# Fitting a nanobody to 4-oxalocrotonate tautomerase

The starting design is a nanobody modelled against a bacterial 4-oxalocrotonate tautomerase. Every structure and binding effect described here is computed, not measured.

Target: MPLTVIATQGIFTPENEKKVVPELSALMLRLHGLAGNKFMTPVVIGHLNLVSPDLIFSGGTQVSAVFIEWKVPSFGFSSQQILNDYVKEATDIVVQLSNSTLSRKNVFVNVVHAVDGSWGIHGKAYNNVELIEAVKADVAY

Starting nanobody: EVQLVESGGGVVQPGGSLRLSCVASRILPDNSLIAWYRQTPGNQRDWLATIYGDRFRIYADSVKGRFTVSRDNAKNTVYLQMNSLRPEDTALYYCRDFWRDYWGQGTLVTVSS

In silico complex, binder last:
Amino acid sequence: MPLTVIATQGIFTPENEKKVVPELSALMLRLHGLAGNKFMTPVVIGHLNLVSPDLIFSGGTQVSAVFIEWKVPSFGFSSQQILNDYVKEATDIVVQLSNSTLSRKNVFVNVVHAVDGSWGIHGKAYNNVELIEAVKADVAY
Amino acid sequence: EVQLVESGGGVVQPGGSLRLSCVASRILPDNSLIAWYRQTPGNQRDWLATIYGDRFRIYADSVKGRFTVSRDNAKNTVYLQMNSLRPEDTALYYCRDFWRDYWGQGTLVTVSS
């Protein structure tokens, strides 16, 4: 379940850059009640992409910003309350990791759902039923 | 501990409809996955439908297009709307909190002329 983070280079210290993806991933697992799940933990993969301060814009104006995108199966973020909590707490995380130099106005979070059966993991295409059963089994693939 | 109580079972003619309810004794967490099953004597419980959150619903092929699962969080209730009922739908119907393995006691549905 890929997490993609795009951020203005320089808003995080080098130490805090290393915390962004782990903290955002841990939040997702916790809110879904999947913290420590042996199937889901390695599958929640992510990367941080740093972009020149000169190349991020809001309505044509240069800004410092963070974009957080999840690609998940249809059951991921299917509760509106979980989504509301994630958006709020994920925003808090990245603002805190920026030492409060990032404006909350410039944190963007979105979720993209894949079609059923389109999750390729370790060479296997999973559908929603197979994923839910794998999560329940709680065994690494 | 959550207790689940099914209701709404009864006797109905073929082609008829029933709505089953699954009421939870406590507020279901947002991460609760509720599933419906049915069982005939001497057989294993068959999975029918699953609902997770507000937007995720899946169905077994045997009931797809005839059964609809829904959730009312304000009432801590999950529903199974059963349409176009057939004699082979006669069974004891259960709801389950899938992650926690809590089961209801079941509600009987009989489809006969």
């Amino acid at each position: 379940m890929p997490l993609t983070v795009i951020a203005t280079q320089g808003i995080f210290t080098p130490e805090n850059e290393k915390k962004v993806v782990p903290e955002l991933s841990a939040l997702m697992l916790r809110l879904h009640g999947l913290a420590g799940n042996k199937f889901m933990t390695p599958v929640v993969i992510g990367h941080l992409n740093l972009v020149s301060p000169d190349l991020i814009f809001s309505g044509g104006t240069q800004v410092s910003a963070v974009f957080i995108e999840w690609k998940v199966p249809s059951f991921g973020f299917s509760s509106q309350q979980i989504l509301n909590d994630y958006v709020k707490e994920a925003t808090d995380i990245v603002v805190q990791l920026s030492n409060s130099t990032l404006s909350r106005k410039n944190v963007f979070v979105n979720v993209v759902h894949a079609v059923d059966g389109s999750w390729g993991i370790h060479g296997k295409a999973y559908n929603n039923v197979e994923l839910i059963e794998a999560v329940k089994a709680d065994v690494a693939y | 501990e959550v207790q689940l109580v099914e209701s709404g079972g009864g006797v109905v003619q073929p082609g008829g409809s029933l709505r089953l309810s699954c009421v939870a004794s406590r507020i279901l967490p947002d991460n609760s996955l509720i599933a419906w099953y049915r069982q005939t004597p001497g057989n294993q419980r068959d999975w029918l439908a699953t609902i997770y959150g507000d937007r995720f619903r899946i169905y077994a092929d045997s009931v797809k297009g005839r059964f609809t699962v829904s959730r009312d969080n304000a009432k801590n209730t999950v529903y199974l709307q059963m349409n176009s009922l057939r004699p082979e739908d006669t069974a004891l119907y259960y709801c389950r909190d899938f992650w926690r393995d809590y089961w209801g006691q079941g509600t009987l549905v009989t489809v006969s002329s």

Residues are numbered sequentially along each chain, without an antibody numbering scheme. The nanobody's CDR1 rests against the target's H32, Q81, I82 and I132. CDR2 follows the target loop containing S74, F75, S78 and S79, while CDR3 meets helical residues I132, V135 and K136.

Each candidate makes changes to the nanobody and is compared with the reference, the best design up to that point.

## 1. D54G+R55Y+I58F

The nanobody's D54 and R55 hydrogen-bond to the target's S78 backbone and to Q80, while I58 grazes V129 and I132. Predicted affinity after these changes is greatly reduced. No reliable pose emerges. Disturbing the bonds to the target loop may be responsible, but no single change can be blamed.

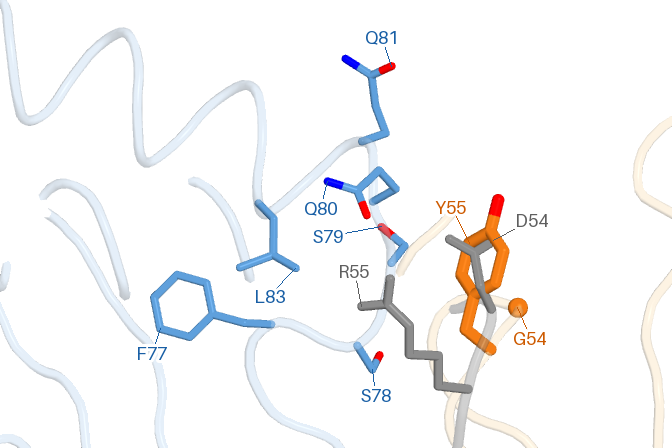
R55Y and D54G near target S78, S79 and Q80, with old side chains gray, new ones orange and target residues blue. Each close-up shows one of several predicted models, with close polar atoms joined by dashes; the text counts only contacts that most of the models share.

## 2. L33M+Y52P+F98N

L33 touches the target's I132, Y52 rests on F75 and S78, and F98 lies against I132 and K136. Changing them together makes the modelled hold far looser, with no convincing placement. All three CDRs are altered at once, so the cause stays unresolved.

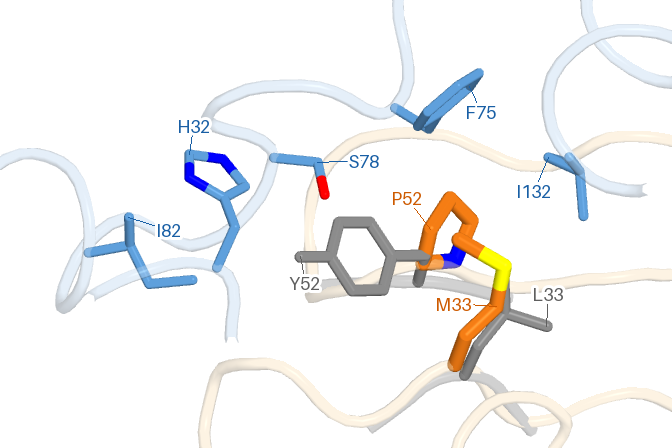
Y52P and L33M near target F75, S78 and I132.

## 3. L33F

This candidate puts an aromatic ring in place of the leucine touching the target's I132. If tested, it should come out behind the reference. F33 keeps that contact and also reaches the target's F75. The added contact doesn't explain the loss, though the rigid ring may crowd its neighbours.

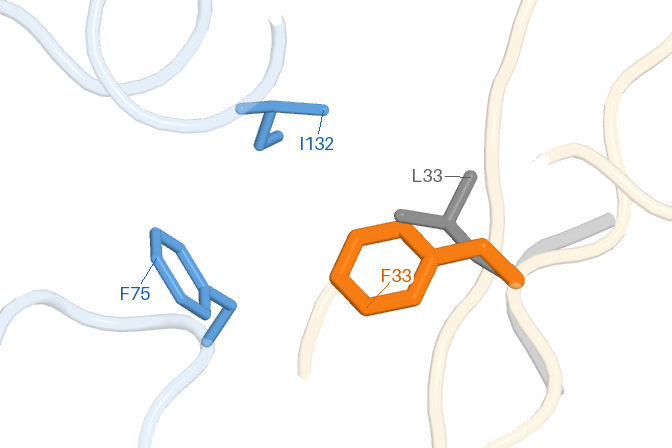
L33F with target F75 and I132.

## 4. F98I

F98 in CDR3 lies against the target's I132 and K136, and its backbone hydrogen-bonds to K136. Computed affinity after F98I falls sharply.

I98 still touches K136 but loses I132 and the hydrogen bond. The nanobody's W99 also loses its backbone bond to K136, and D101 its salt bridge. The phenylalanine seems to seat the whole loop in a way that another hydrophobic residue need not reproduce.

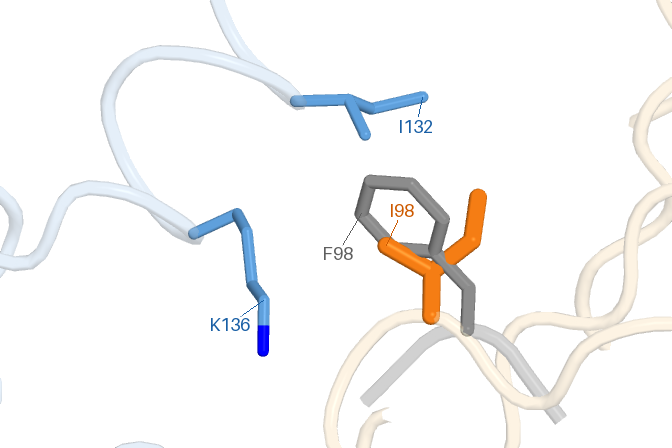
F98I with target I132 and K136.

## 5. R55V+F56Q+I58F

R55 bonds to the target's S78 and Q80, F56 nestles among S74, F75, N128 and I132, and I58 brushes V129 and I132. The expected effect of these changes is a much looser hold. The complex cannot be modelled with confidence. Polar glutamine is plausibly a poor substitute for the ring at 56, although the other changes may contribute.

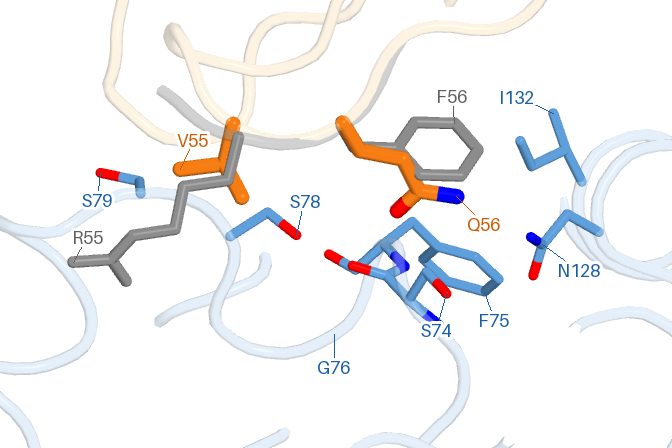
F56Q and R55V, laid onto the reference pose, near target F75, S78 and I132.

## 6. D54G

D54 shares a backbone hydrogen bond with the target's S78, touches S79 and bonds to the backbone of Q80. With glycine here, the candidate should finish behind the reference.

G54 only skims S78, while the nanobody's D30 picks up a hydrogen bond to S79. That apparently cannot repay the lost bonds. Glycine has a backbone too, but its flexibility may let the loop slip out of position.

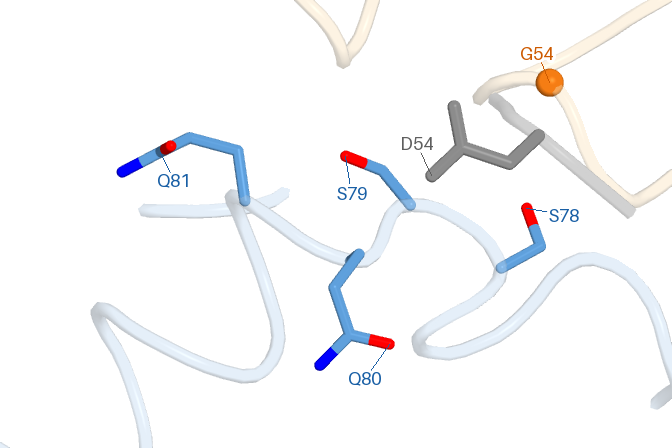
D54G with target S78, S79 and Q80.

## 7. R55M

R55 hydrogen-bonds to the target's Q80 and, backbone to backbone, to S78. Predicted affinity after R55M is essentially unchanged, so the reference stays. Methionine preserves the backbone bond and trades the Q80 bond for packing against S78, Q80 and L83. Arginine's charge therefore looks dispensable.

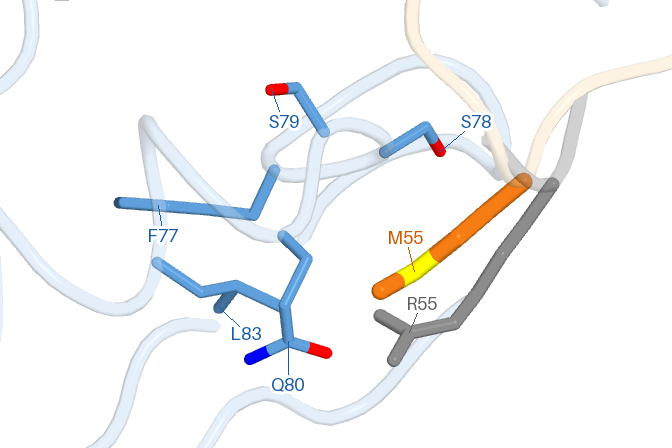
R55M with target S78, Q80 and L83.

## 8. D101G

D101 in CDR3 forms a salt bridge with the target's K136. Swapping it for glycine leaves the computed hold far looser, without a trustworthy pose. The nanobody's positive R96 also sits near that lysine, so the aspartate may offset their repulsion. Glycine could additionally make the loop too flexible.

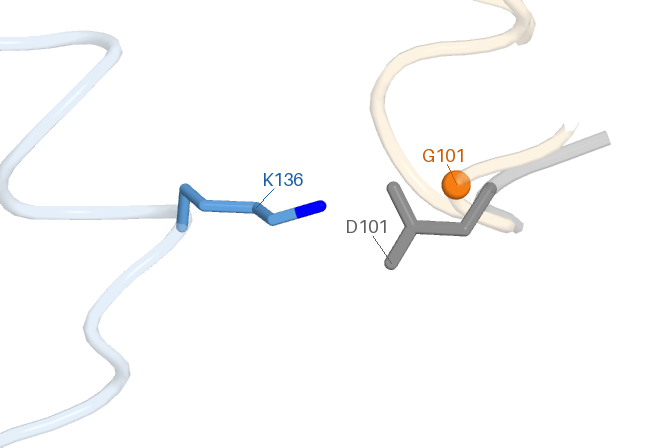
D101G with target K136.

## 9. Y52I

Y52 in CDR2 rests on the target's F75 and S78. If Y52I is tested, it should come out ahead, and this candidate becomes the reference.

I52 keeps F75, reaches I132 and gains a hydrogen bond from its backbone to S78, while the nanobody's L33 lets go of I132. A compact hydrophobic side chain probably fits between F75 and I132 while letting the backbone settle against the target loop.

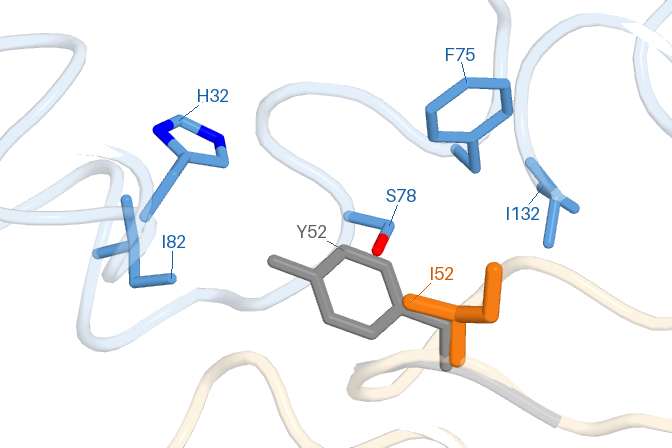
Y52I with target F75, S78 and I132.

## 10. F56V

F56 bridges the target's loop and helix, touching S74, F75, N128 and I132. Modelled affinity after F56V is greatly reduced, and no dependable pose is found. Valine is hydrophobic too, but probably too short to span both surfaces.

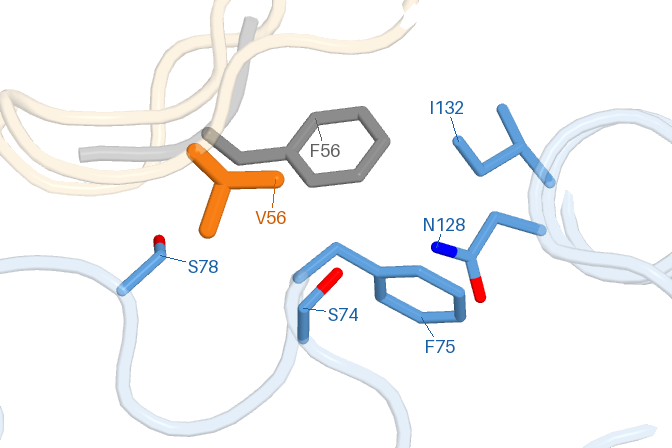
F56V with target S74, F75, N128 and I132.

## 11. R55V+F56W+I58M

R55 bonds to the target's S78 and Q80, F56 occupies the patch around F75 and I132, and I58 now grazes only V129. The predicted hold after these changes is much looser, with the placement uncertain. Tryptophan may be too large for the patch, but valine at 55, also present in candidate 5, is another suspect.

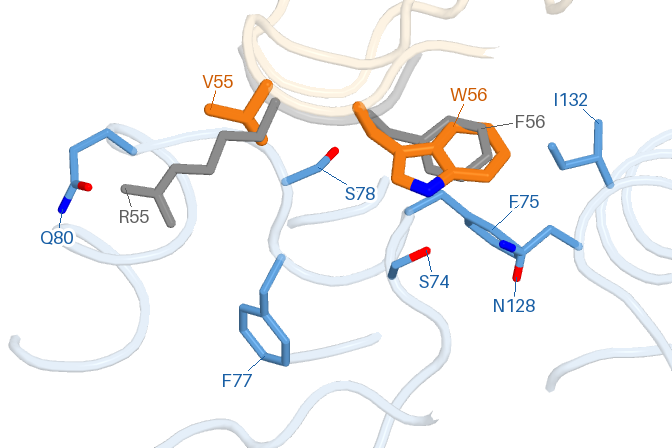
F56W and R55V, laid onto the reference pose, near target F75, S78 and I132.

## 12. D30L+R55S+I58L

D30 touches the target's Q81 and I82 and, in this reference, lies near the similarly charged D85. R55 bonds to S78 and Q80, and I58 brushes V129. This candidate should finish ahead of the reference, and all three changes carry forward alongside Y52I.

L30 keeps both contacts without the charge repulsion. S55 gives up Q80 but retains the backbone bond to S78 and adds another to that backbone through its hydroxyl. L58 remains peripheral. Charge relief and the new bond could both help, though neither is isolated.

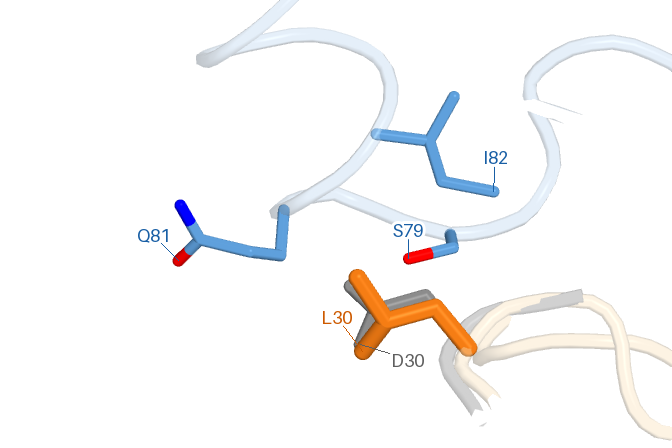
D30L with target S79, Q81 and I82.

## 13. L30V

L30 lies against the target's Q81 and I82. Expected affinity after L30V is reduced. Valine touches the same residues, so the contacts alone don't explain the drop; its shorter side chain may fit less snugly.

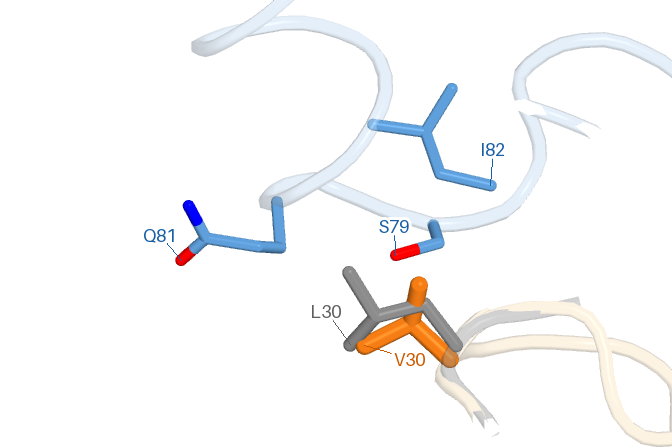
L30V with target Q81 and I82.

## 14. L30W

Here tryptophan replaces the same leucine beside the target's Q81 and I82. The effect on the computed hold is a large loosening. W30 keeps Q81 but loses I82. Taken with valine, this suggests a site suited to leucine's intermediate size.

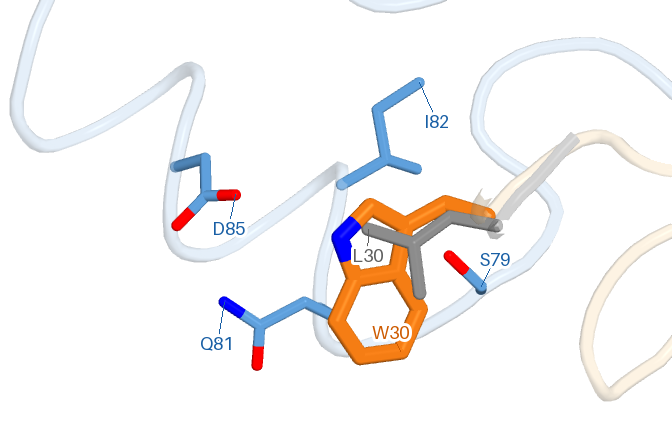
L30W with target Q81, I82 and D85.

## 15. I52T+D54P+S55T

I52 contacts the target's F75 and I132, all three residues hydrogen-bond to S78, and D54 also engages S79 and Q80. If tested, this candidate should fall far behind the reference. It has no reliable pose. Threonine makes 52 more polar and proline constrains the backbone at 54, but their effects cannot be separated from S55T.

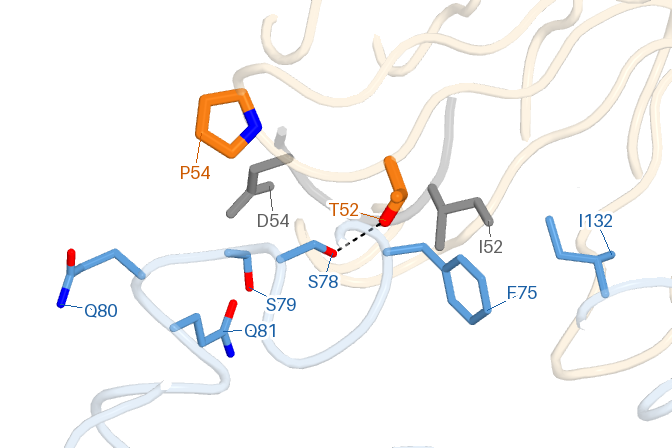
D54P and I52T near target F75, S78, Q80 and I132.

## 16. I52K

I52 sits against the target's F75 and I132, with its backbone bonded to S78. Predicted affinity after I52K drops steeply.

K52 keeps the F75 contact and the backbone bond, and adds hydrogen bonds to S78 and the backbone of F75, but loses I132. The new bonds probably cannot offset that lost packing and the cost of placing a charge in a hydrophobic spot.

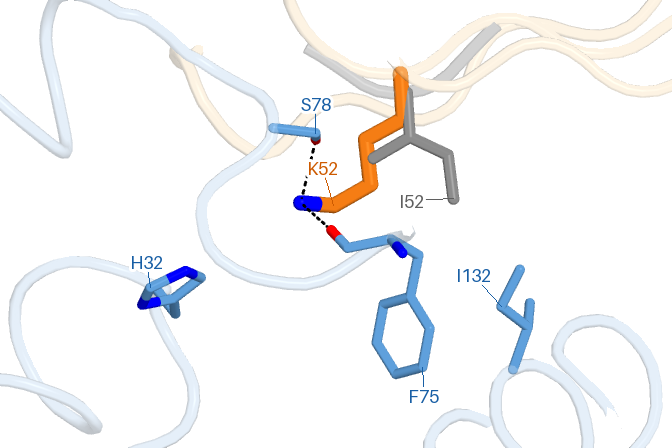
I52K with target F75, S78 and I132.

## 17. F98Q

F98 still rests on the target's I132 and K136, with a backbone bond to the lysine. Glutamine here makes the modelled hold far looser and leaves the pose unresolved. Since both isoleucine and glutamine fare poorly, the ring's broad, flat shape seems to matter.

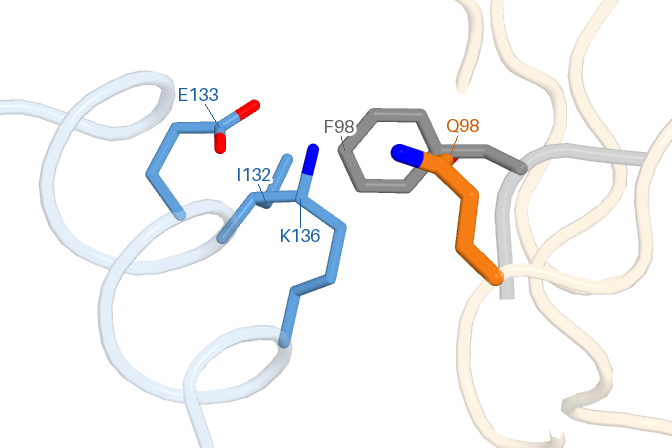
F98Q with target I132, E133 and K136.

## The final design

The best design is candidate 12, which carries D30L+Y52I+R55S+I58L. It is predicted to bind far better than the start, with a confidently modelled interface.

Final nanobody: EVQLVESGGGVVQPGGSLRLSCVASRILPLNSLIAWYRQTPGNQRDWLATIIGDSFRLYADSVKGRFTVSRDNAKNTVYLQMNSLRPEDTALYYCRDFWRDYWGQGTLVTVSS

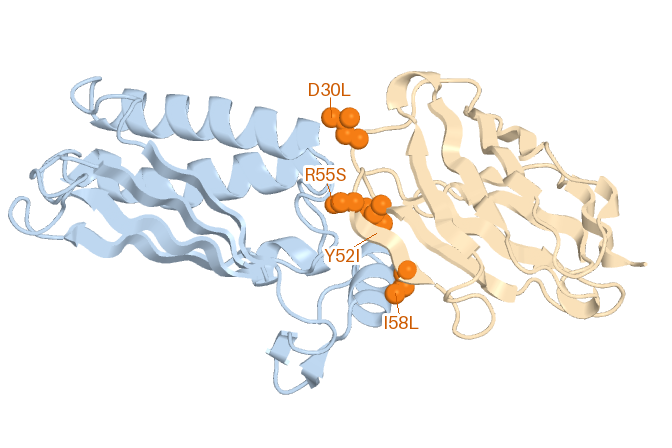
The final complex, with the target pale blue, the nanobody pale orange and side chains that differ from the start as orange spheres.

## What this target wants

The predictions favor well-fitted hydrophobic side chains around the target's F75 and I132: isoleucine at nanobody position 52 and phenylalanine at 56 and 98. Against the target's Q81 and I82, they prefer leucine at 30 to valine or tryptophan.

Polar contacts complete the modelled interface. The target loop around S78 favors backbone hydrogen bonds from CDR2, supported by aspartate at 54. Position 55 accommodates arginine, methionine or serine, each keeping its backbone bond. The target's K136 favors an acidic partner at 101.

The predictions argue against glycine at 54 or 101, lysine at 52, phenylalanine at 33, and trading the rings at 56 or 98 for smaller or polar side chains. Extra contacts, as with L33F and I52K, need not mean tighter predicted binding.